Mutating a minibinder against Streptomyces SsgB

The target is the sporulation-specific cell division protein SsgB from Streptomyces.

Target sequence: MSIVIEQPVEARLVAAAPRMPSIPATLHYDRRDPFAVRMTFPAPATLEGVEVCWTFSRELLAAGLKNAEGHGDVRVRPYGYDRTVLEFHAPEGTAVVHVRSGEVRRFLEATSELVPVGLEHLQLDLDHDLAELMRDAC

Starting binder sequence: KKIRIYLKNGYVSFTEEALKEIKEKLKKNPDYKDFLKEFKENNEELYSEIIEQLKEEDLDDEEIEIALFIFALILSKRSKKQ

Folding the sequences together gives this model.
Amino acid sequence: MSIVIEQPVEARLVAAAPRMPSIPATLHYDRRDPFAVRMTFPAPATLEGVEVCWTFSRELLAAGLKNAEGHGDVRVRPYGYDRTVLEFHAPEGTAVVHVRSGEVRRFLEATSELVPVGLEHLQLDLDHDLAELMRDAC
Amino acid sequence: KKIRIYLKNGYVSFTEEALKEIKEKLKKNPDYKDFLKEFKENNEELYSEIIEQLKEEDLDDEEIEIALFIFALILSKRSKKQ
């Protein structure tokens, strides 16, 4: 049984306009963290030469396909008829990328088949997670 | 009806039905209260932010505790992905 979904997406970097180079990013969903998605940018494609990973809300990504969403470190909005803009705000700067909305939608549909929206809590192993957290506290 | 908490990297929602199901599971393991005490001590600003948002919902004190536990658990998982 699958516990992880990965969707390659072509991210176009707006900050390097007018060229807007393509970056081979990946969207990830792990049912063990059912409320979150991650987007990774491989080491060769980043300015610092290290992999960059952003963790953010699945709900934020889904809502961002339809309307501008987010008012913190991660913001998502539609752009035109077939693009979605993601903004990642960090102390060292802001990255703005465009992805095809169809790729994001396909990813979210796959995650919903694995863990339906509204049923995320059923994926939590509360006894295991609590025991692990209490061990770390000691 | 959904309960939603806004965080820097988005928001997390769950239904009152989901809250009740988790409450039943936690009856078997009351240690979650010790975890919450420690989470509050180590994350005072975040704890206050979440509590203020939960108080705007029509929830009793126990339901607020359970919702807070769920958010603290989610945040703790993300910290370990480093």

All structures and outcomes here come from computation, not measurement.

1. What do E38V in the binder's helix 2 and I74G in its helix 4 do? The variant ties with the starting design in silico, so the start remains the working design. Binder Glu38 originally grazes target Ala137, and binder Ile74 rests against target Phe35. Glycine has no side chain to offer that ring, but the variant cannot be placed reliably on the target, so contacts do not explain the tie.

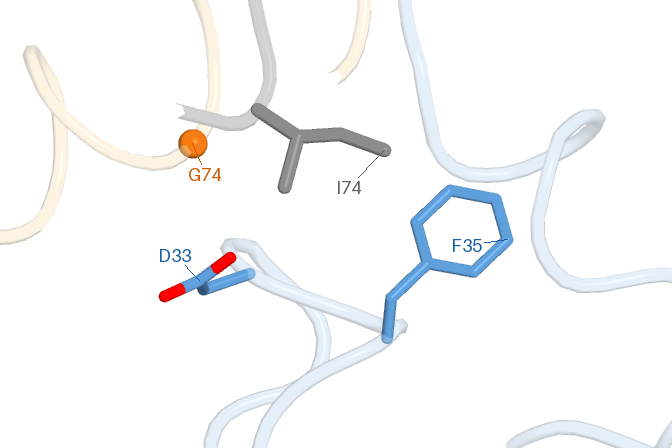
I74G near target Asp33 and Phe35, with the old side chain in gray, the new one in orange and target residues in blue. Here and below, any dashes link polar atoms that lie close in one sampled model; a bond that most other predictions lack is treated as absent in the text.

2. How do E21D and K25R, both in helix 1, fare? They bring a predicted gain and enter the working design. The shorter Asp21 still lies against target His121 but gives up the hydrogen bond that Glu21 makes to it. Arg25 keeps the lysine's contact with target Leu126 and adds hydrogen bonds to the target backbone at His121 and Leu124. Arginine's branched tip suits backbone carbonyls and may account for the gain, though neither mutation is tested alone.

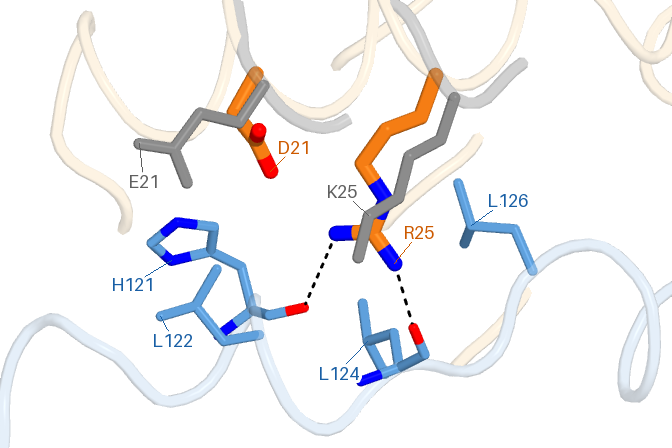
K25R and E21D beside target His121, Leu124 and Leu126.

3. What follows from Y6E in strand 1 and V12F in strand 2? The modelled interaction gets stronger, and both are kept. Binder Tyr6 only brushes target His71, whereas Glu6 sits against it and hydrogen-bonds to its side chain and backbone. Phe12 retains the valine's contact with target Phe35 and also reaches Ser57. Nearby, binder Lys8 gains a backbone pairing with target Val74, and binder Tyr11 engages target Glu69, suggesting that the two strands settle better as a unit.

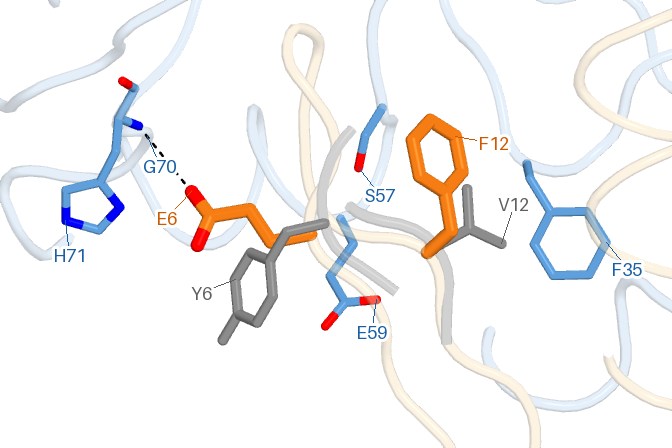
V12F and Y6E with target Phe35, Ser57 and His71.

4. Do E38M in helix 2 and D60S in a loop change anything? The pair outperforms the working design in silico and is carried forward. Binder Glu38 only skims target Met134 and Ala137, while Met38 settles against Ala137. A flexible, nonpolar chain plausibly suits this greasy helix face better than a carboxylate. Binder position 60 has no lasting target contact before or after, although an indirect contribution remains possible.

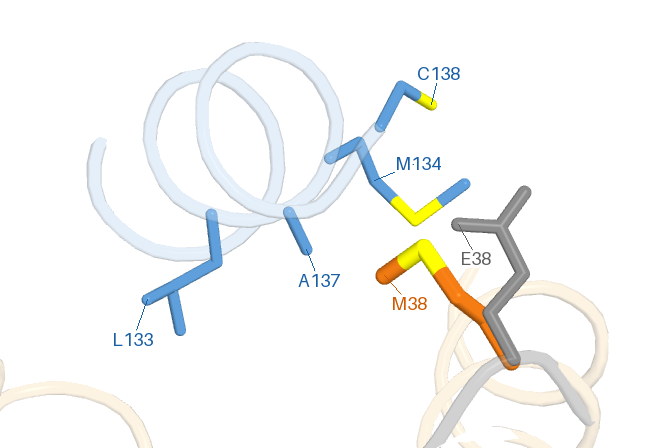
E38M near target Leu133, Met134 and Ala137.

5. What about L7F in strand 1 with Y32W in helix 2? The prediction is essentially unchanged, and neither is adopted. Binder position 7 makes no steady contact either way. Tyr32 leans on target Leu130, which the bulkier Trp32 hardly reaches. Elsewhere, a salt bridge forms between binder Arg78 and target Asp33, while hydrogen bonds to the target backbone at His71 and Val74 disappear, so gains and losses may cancel.

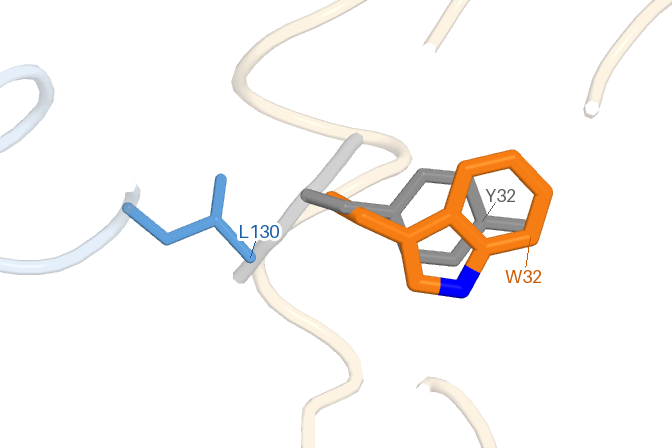
Y32W next to target Leu130.

6. How does the binder respond to D34E in helix 2 and R78M in helix 4? The pair is predicted to stabilize the complex and joins the working design. The longer Glu34 lies against target Met134, which Asp34 scarcely meets. Where Arg78 rests on target Thr55, Met78 contacts Ala36, Thr55 and Phe56, and its backbone hydrogen-bonds to target Arg38. An uncharged, pliable chain probably fits this partly nonpolar patch. Other contacts shift too: binder Lys80 reaches target Glu132, and binder Phe12 leaves target Phe35.

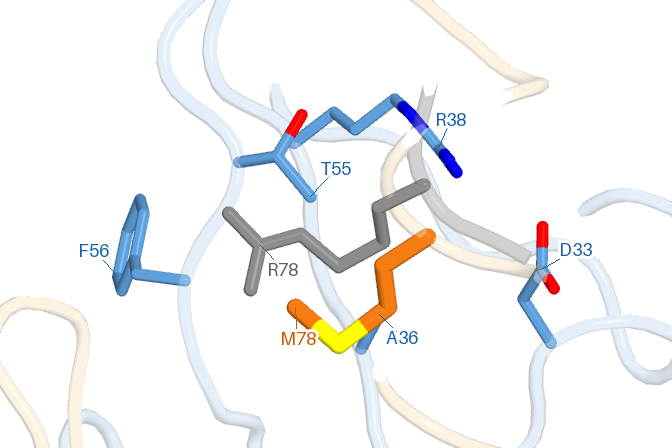
R78M among target Ala36, Arg38, Thr55 and Phe56.

7. What happens with Y11H in strand 2 and N29D in a loop? The result is a large predicted loss, and both are discarded. Binder Tyr11 spreads across target Glu59, Leu60, Ala63 and Glu69, hydrogen-bonding to Glu69 and the Gly70 backbone. Binder Asn29 hydrogen-bonds to target Asp127. The variant docks differently, with His11 at target Val96 and Asp29 lacking a steady partner. Histidine may be too small to replace the tyrosine, and the new aspartate may repel target Asp127.

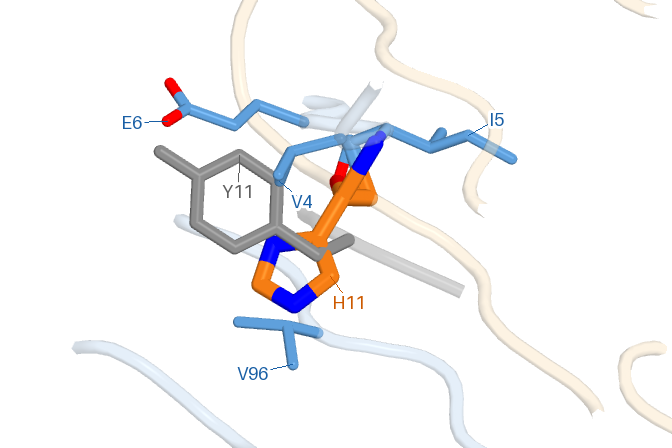
Y11H near target Val4, Ile5 and Val96, with the old binder laid onto the new pose.

8. Where do F69Y and I74M, both in helix 4, lead? The modelled interaction gets much weaker, so the working design stands. Binder Phe69 sits on target Leu126 and Leu130, and binder Ile74 on target Phe35. No dependable arrangement emerges for the variant. Burying a tyrosine hydroxyl among leucines could be costly, but the methionine's different shape could also matter.

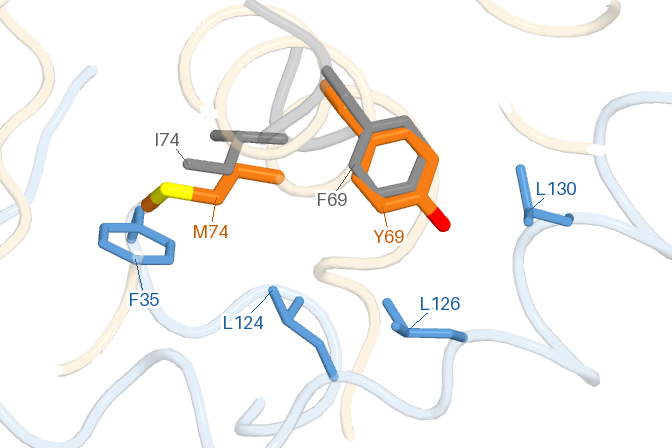
I74M and F69Y near target Phe35, Leu126 and Leu130, with the variant laid onto the earlier design's pose.

9. What is the effect of D21H in helix 1 and F35Q in helix 2? This variant underperforms badly in silico and is dropped. In the working design, Asp21 touches target His121, and the binder's own Phe35 spans target Leu130, Leu133 and Met134. The variant's placement is too uncertain to show new contacts. Polar glutamine seems a poor match for that hydrophobic patch, though the histidine may share the blame.

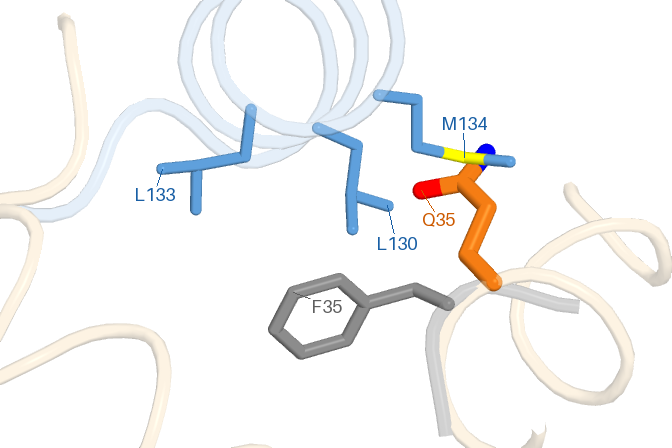
F35Q facing target Leu130, Leu133 and Met134, with the variant superimposed on the earlier pose.

10. How do E6L in strand 1 and K8R in the following loop compare? They come out level in silico and are not retained. Leu6 still touches target His71 but cannot make the glutamate's hydrogen bonds. Arg8 preserves the lysine's backbone pairing with target Asp73 and Val74, adding a salt bridge to Asp73 and contact with Gly72. The new charge pair may offset the lost hydrogen bonds.

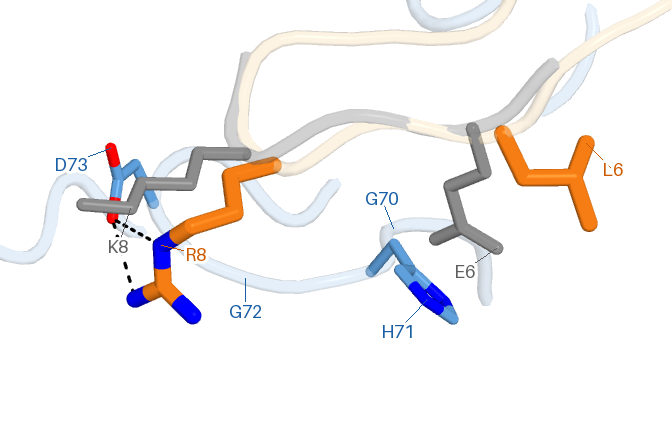
K8R and E6L along target His71, Gly72 and Asp73.

11. What comes of I22R in helix 1 and F69R in helix 4? They are predicted to destabilize the complex severely and are rejected. Binder Ile22 and Phe69 both cover target Leu126, with Phe69 also on Leu130. The mutated binder shifts to another orientation, where Arg22 forms a salt bridge with target Glu92 and Arg69 has no consistent partner. The leucine patch probably cannot accommodate the added charges.

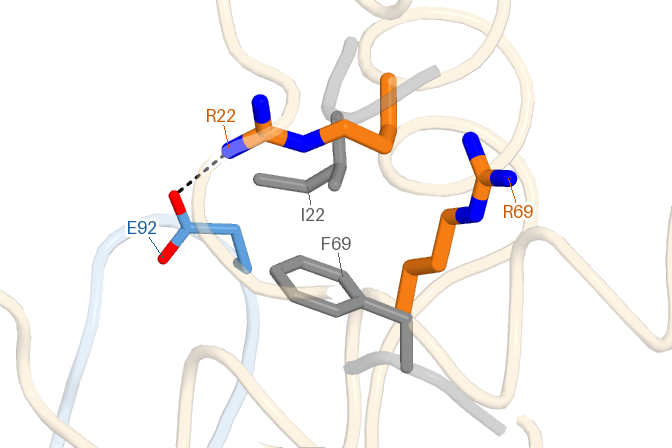
I22R and F69R with target Glu92, the old binder overlaid on the new pose.

12. Does it matter if R25F in helix 1 is combined with M38Y in helix 2? A steep predicted loss follows, and neither is kept. Binder Arg25 hydrogen-bonds to the backbone of target Leu124 and lies along Leu126, while binder Met38 contacts target Met134 and Ala137. The variant finds no convincing position. Phenylalanine cannot supply the arginine's hydrogen bond, and a rigid tyrosine may fit less readily than methionine.

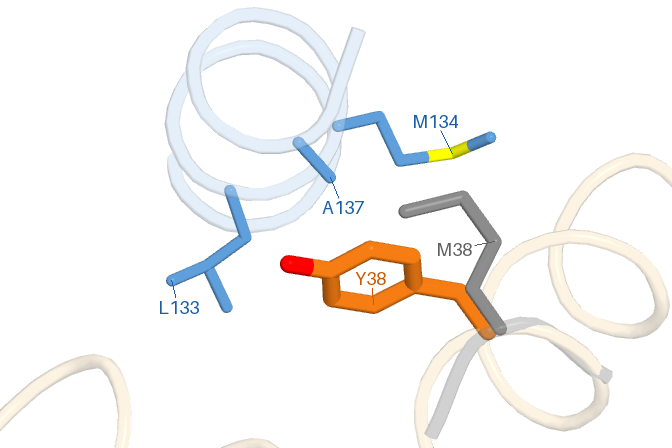
M38Y near target Leu133, Met134 and Ala137, with the variant placed in the earlier pose.

13. What do M38K in helix 2 and the reversion M78R in helix 4 produce? The modelled interaction becomes far weaker, so both methionines stay. Lys38 holds on to target Met134 but loses Ala137. Arg78 keeps target Ala36 and Thr55 and forms a salt bridge with Asp33, but loses Phe56 and the hydrogen bond to target Arg38. Together with trials 4 and 6, this suggests that methionine suits these sites better than a charged residue, without separating their contributions.

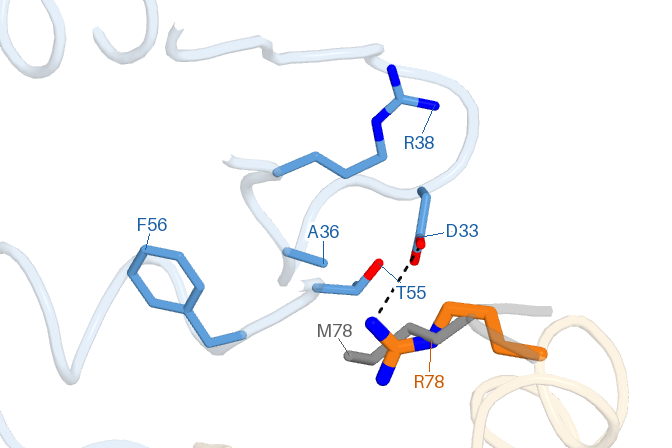
M78R among target Asp33, Ala36, Thr55 and Phe56.

14. How does R25Y in helix 1 play out alongside M78I in helix 4? The pair underperforms by a wide margin in silico and is set aside. It replaces the arginine bonded to the target's Leu124 backbone and the methionine lying across target Ala36, Thr55 and Phe56. With no trustworthy model of the new complex, the cause is uncertain. Tyrosine may miss the backbone carbonyl, and branched isoleucine, although hydrophobic, may lack methionine's reach.

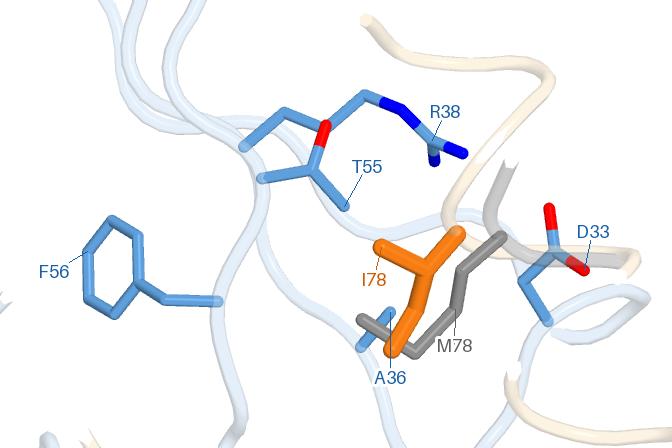
M78I near target Ala36, Thr55 and Phe56, with the variant overlaid on the earlier pose.

15. What if helix 2 carries E34Y and F35L? The predicted loss is large, and the working design is unchanged. Binder Glu34 contacts target Met134, and binder Phe35 covers target Leu130, Leu133 and Met134, but where the variant sits is unresolved. Leucine preserves nonpolar character, so the ring's size or shape may matter, unless the bulky tyrosine next door is responsible.

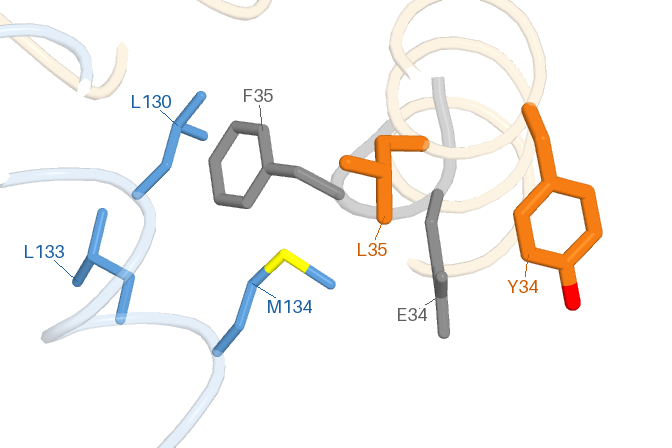
F35L and E34Y by target Leu130, Leu133 and Met134, with the variant laid onto the earlier pose.

16. Do S13M in strand 2 and K80A in helix 4 shift the prediction? It hardly moves, and neither is taken up. Met13 touches target Glu59 without the serine's hydrogen bonds. Ala80 loses the lysine's salt bridge to target Asp136 and only grazes Leu133. The salt bridge from binder Arg4 to target Glu59 also goes. These losses do not explain the tie, though they hint that such polar links are dispensable.

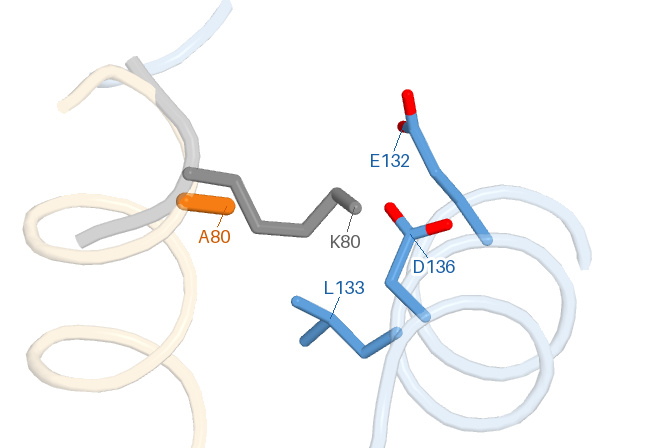
K80A beside target Glu132, Leu133 and Asp136.

17. What results from G10H in strand 2 and K77T in helix 4? They are predicted to destabilize the complex greatly and are left out. Binder Lys77 forms a salt bridge with target Asp129 and hydrogen-bonds to the backbone of target Arg32; the short Thr77 does neither. His10 engages target Phe56 and Ser57 more than glycine does, but binder Lys8 switches its backbone pairing from target Asp73 to Gly72. Either the missing lysine or a displaced binder loop could explain the loss.

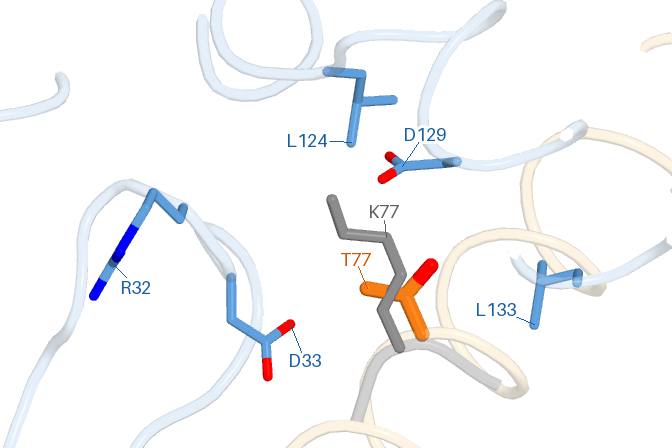
K77T near target Arg32, Asp33 and Asp129.

18. How do F12Q in strand 2 and Q82H at the C-terminus turn out? The modelled interaction weakens sharply, and neither is carried forward. Gln12 trades the phenylalanine's contact with target Ser57 for one with Phe35 and a hydrogen bond to Glu59. Binder position 82 stays at the fringe, near target Thr55. Hydrogen bonds from binder Lys8 and Tyr11 to the target backbone at Val74 and Gly70 vanish, so the strands may sit less well, though these modest shifts do not fully explain so large a loss.

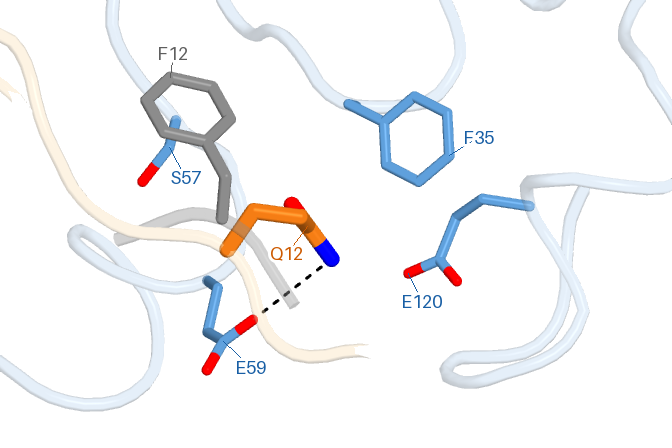
F12Q with target Phe35, Ser57 and Glu59.

The best design overall is the one from trial 6, which far outperforms the start in silico and has a confidently predicted interface. It carries Y6E, V12F, E21D, K25R, D34E, E38M, D60S and R78M.

Final binder sequence: KKIRIELKNGYFSFTEEALKDIKERLKKNPDYKEFLKMFKENNEELYSEIIEQLKEEDLSDEEIEIALFIFALILSKMSKKQ

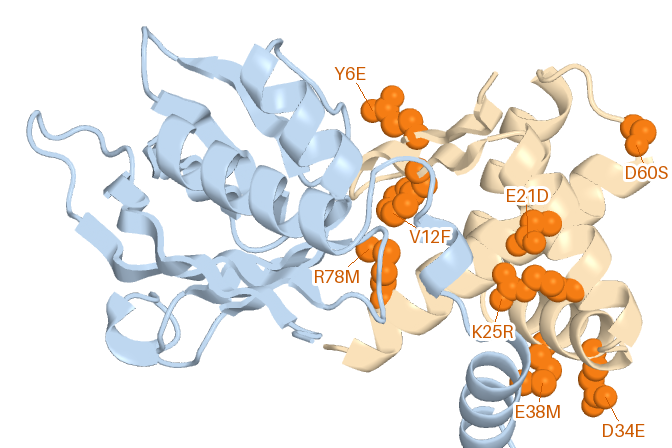
The whole final complex, with the target pale blue, the binder pale orange and side chains that differ from the start as orange spheres.

What, then, does SsgB want from a binder? Because the mutations come in pairs, preferences at single positions are inferences. The predictions favor nonpolar cover for the target helix bearing Leu126, Leu130, Leu133, Met134 and Ala137, supplied by binder Ile22, Phe35, Met38 and Phe69. They also favor a long, flexible, uncharged side chain at binder position 78, across target Ala36, Thr55 and Phe56.

Around these patches, the favored polar residues are long enough to reach the target backbone: binder Arg25 to target Leu124, and binder Lys77 to target Arg32, with a salt bridge to Asp129. On the strand side, the predictions favor keeping the backbone pairing of binder Lys8 and Asn9 with the target, a tyrosine at position 11 and a nonpolar residue at 12. Binder positions 6, 8, 13 and 80 appear more tolerant of side-chain changes.

The predictions argue against putting charged or polar groups at binder positions 22, 35 and 69, and against replacing Arg25 with an aromatic ring or shortening Lys77. Even conservative hydrophobic swaps at 35, 74 and 78 occur in variants with large predicted losses, so shape may count as much as nonpolar character.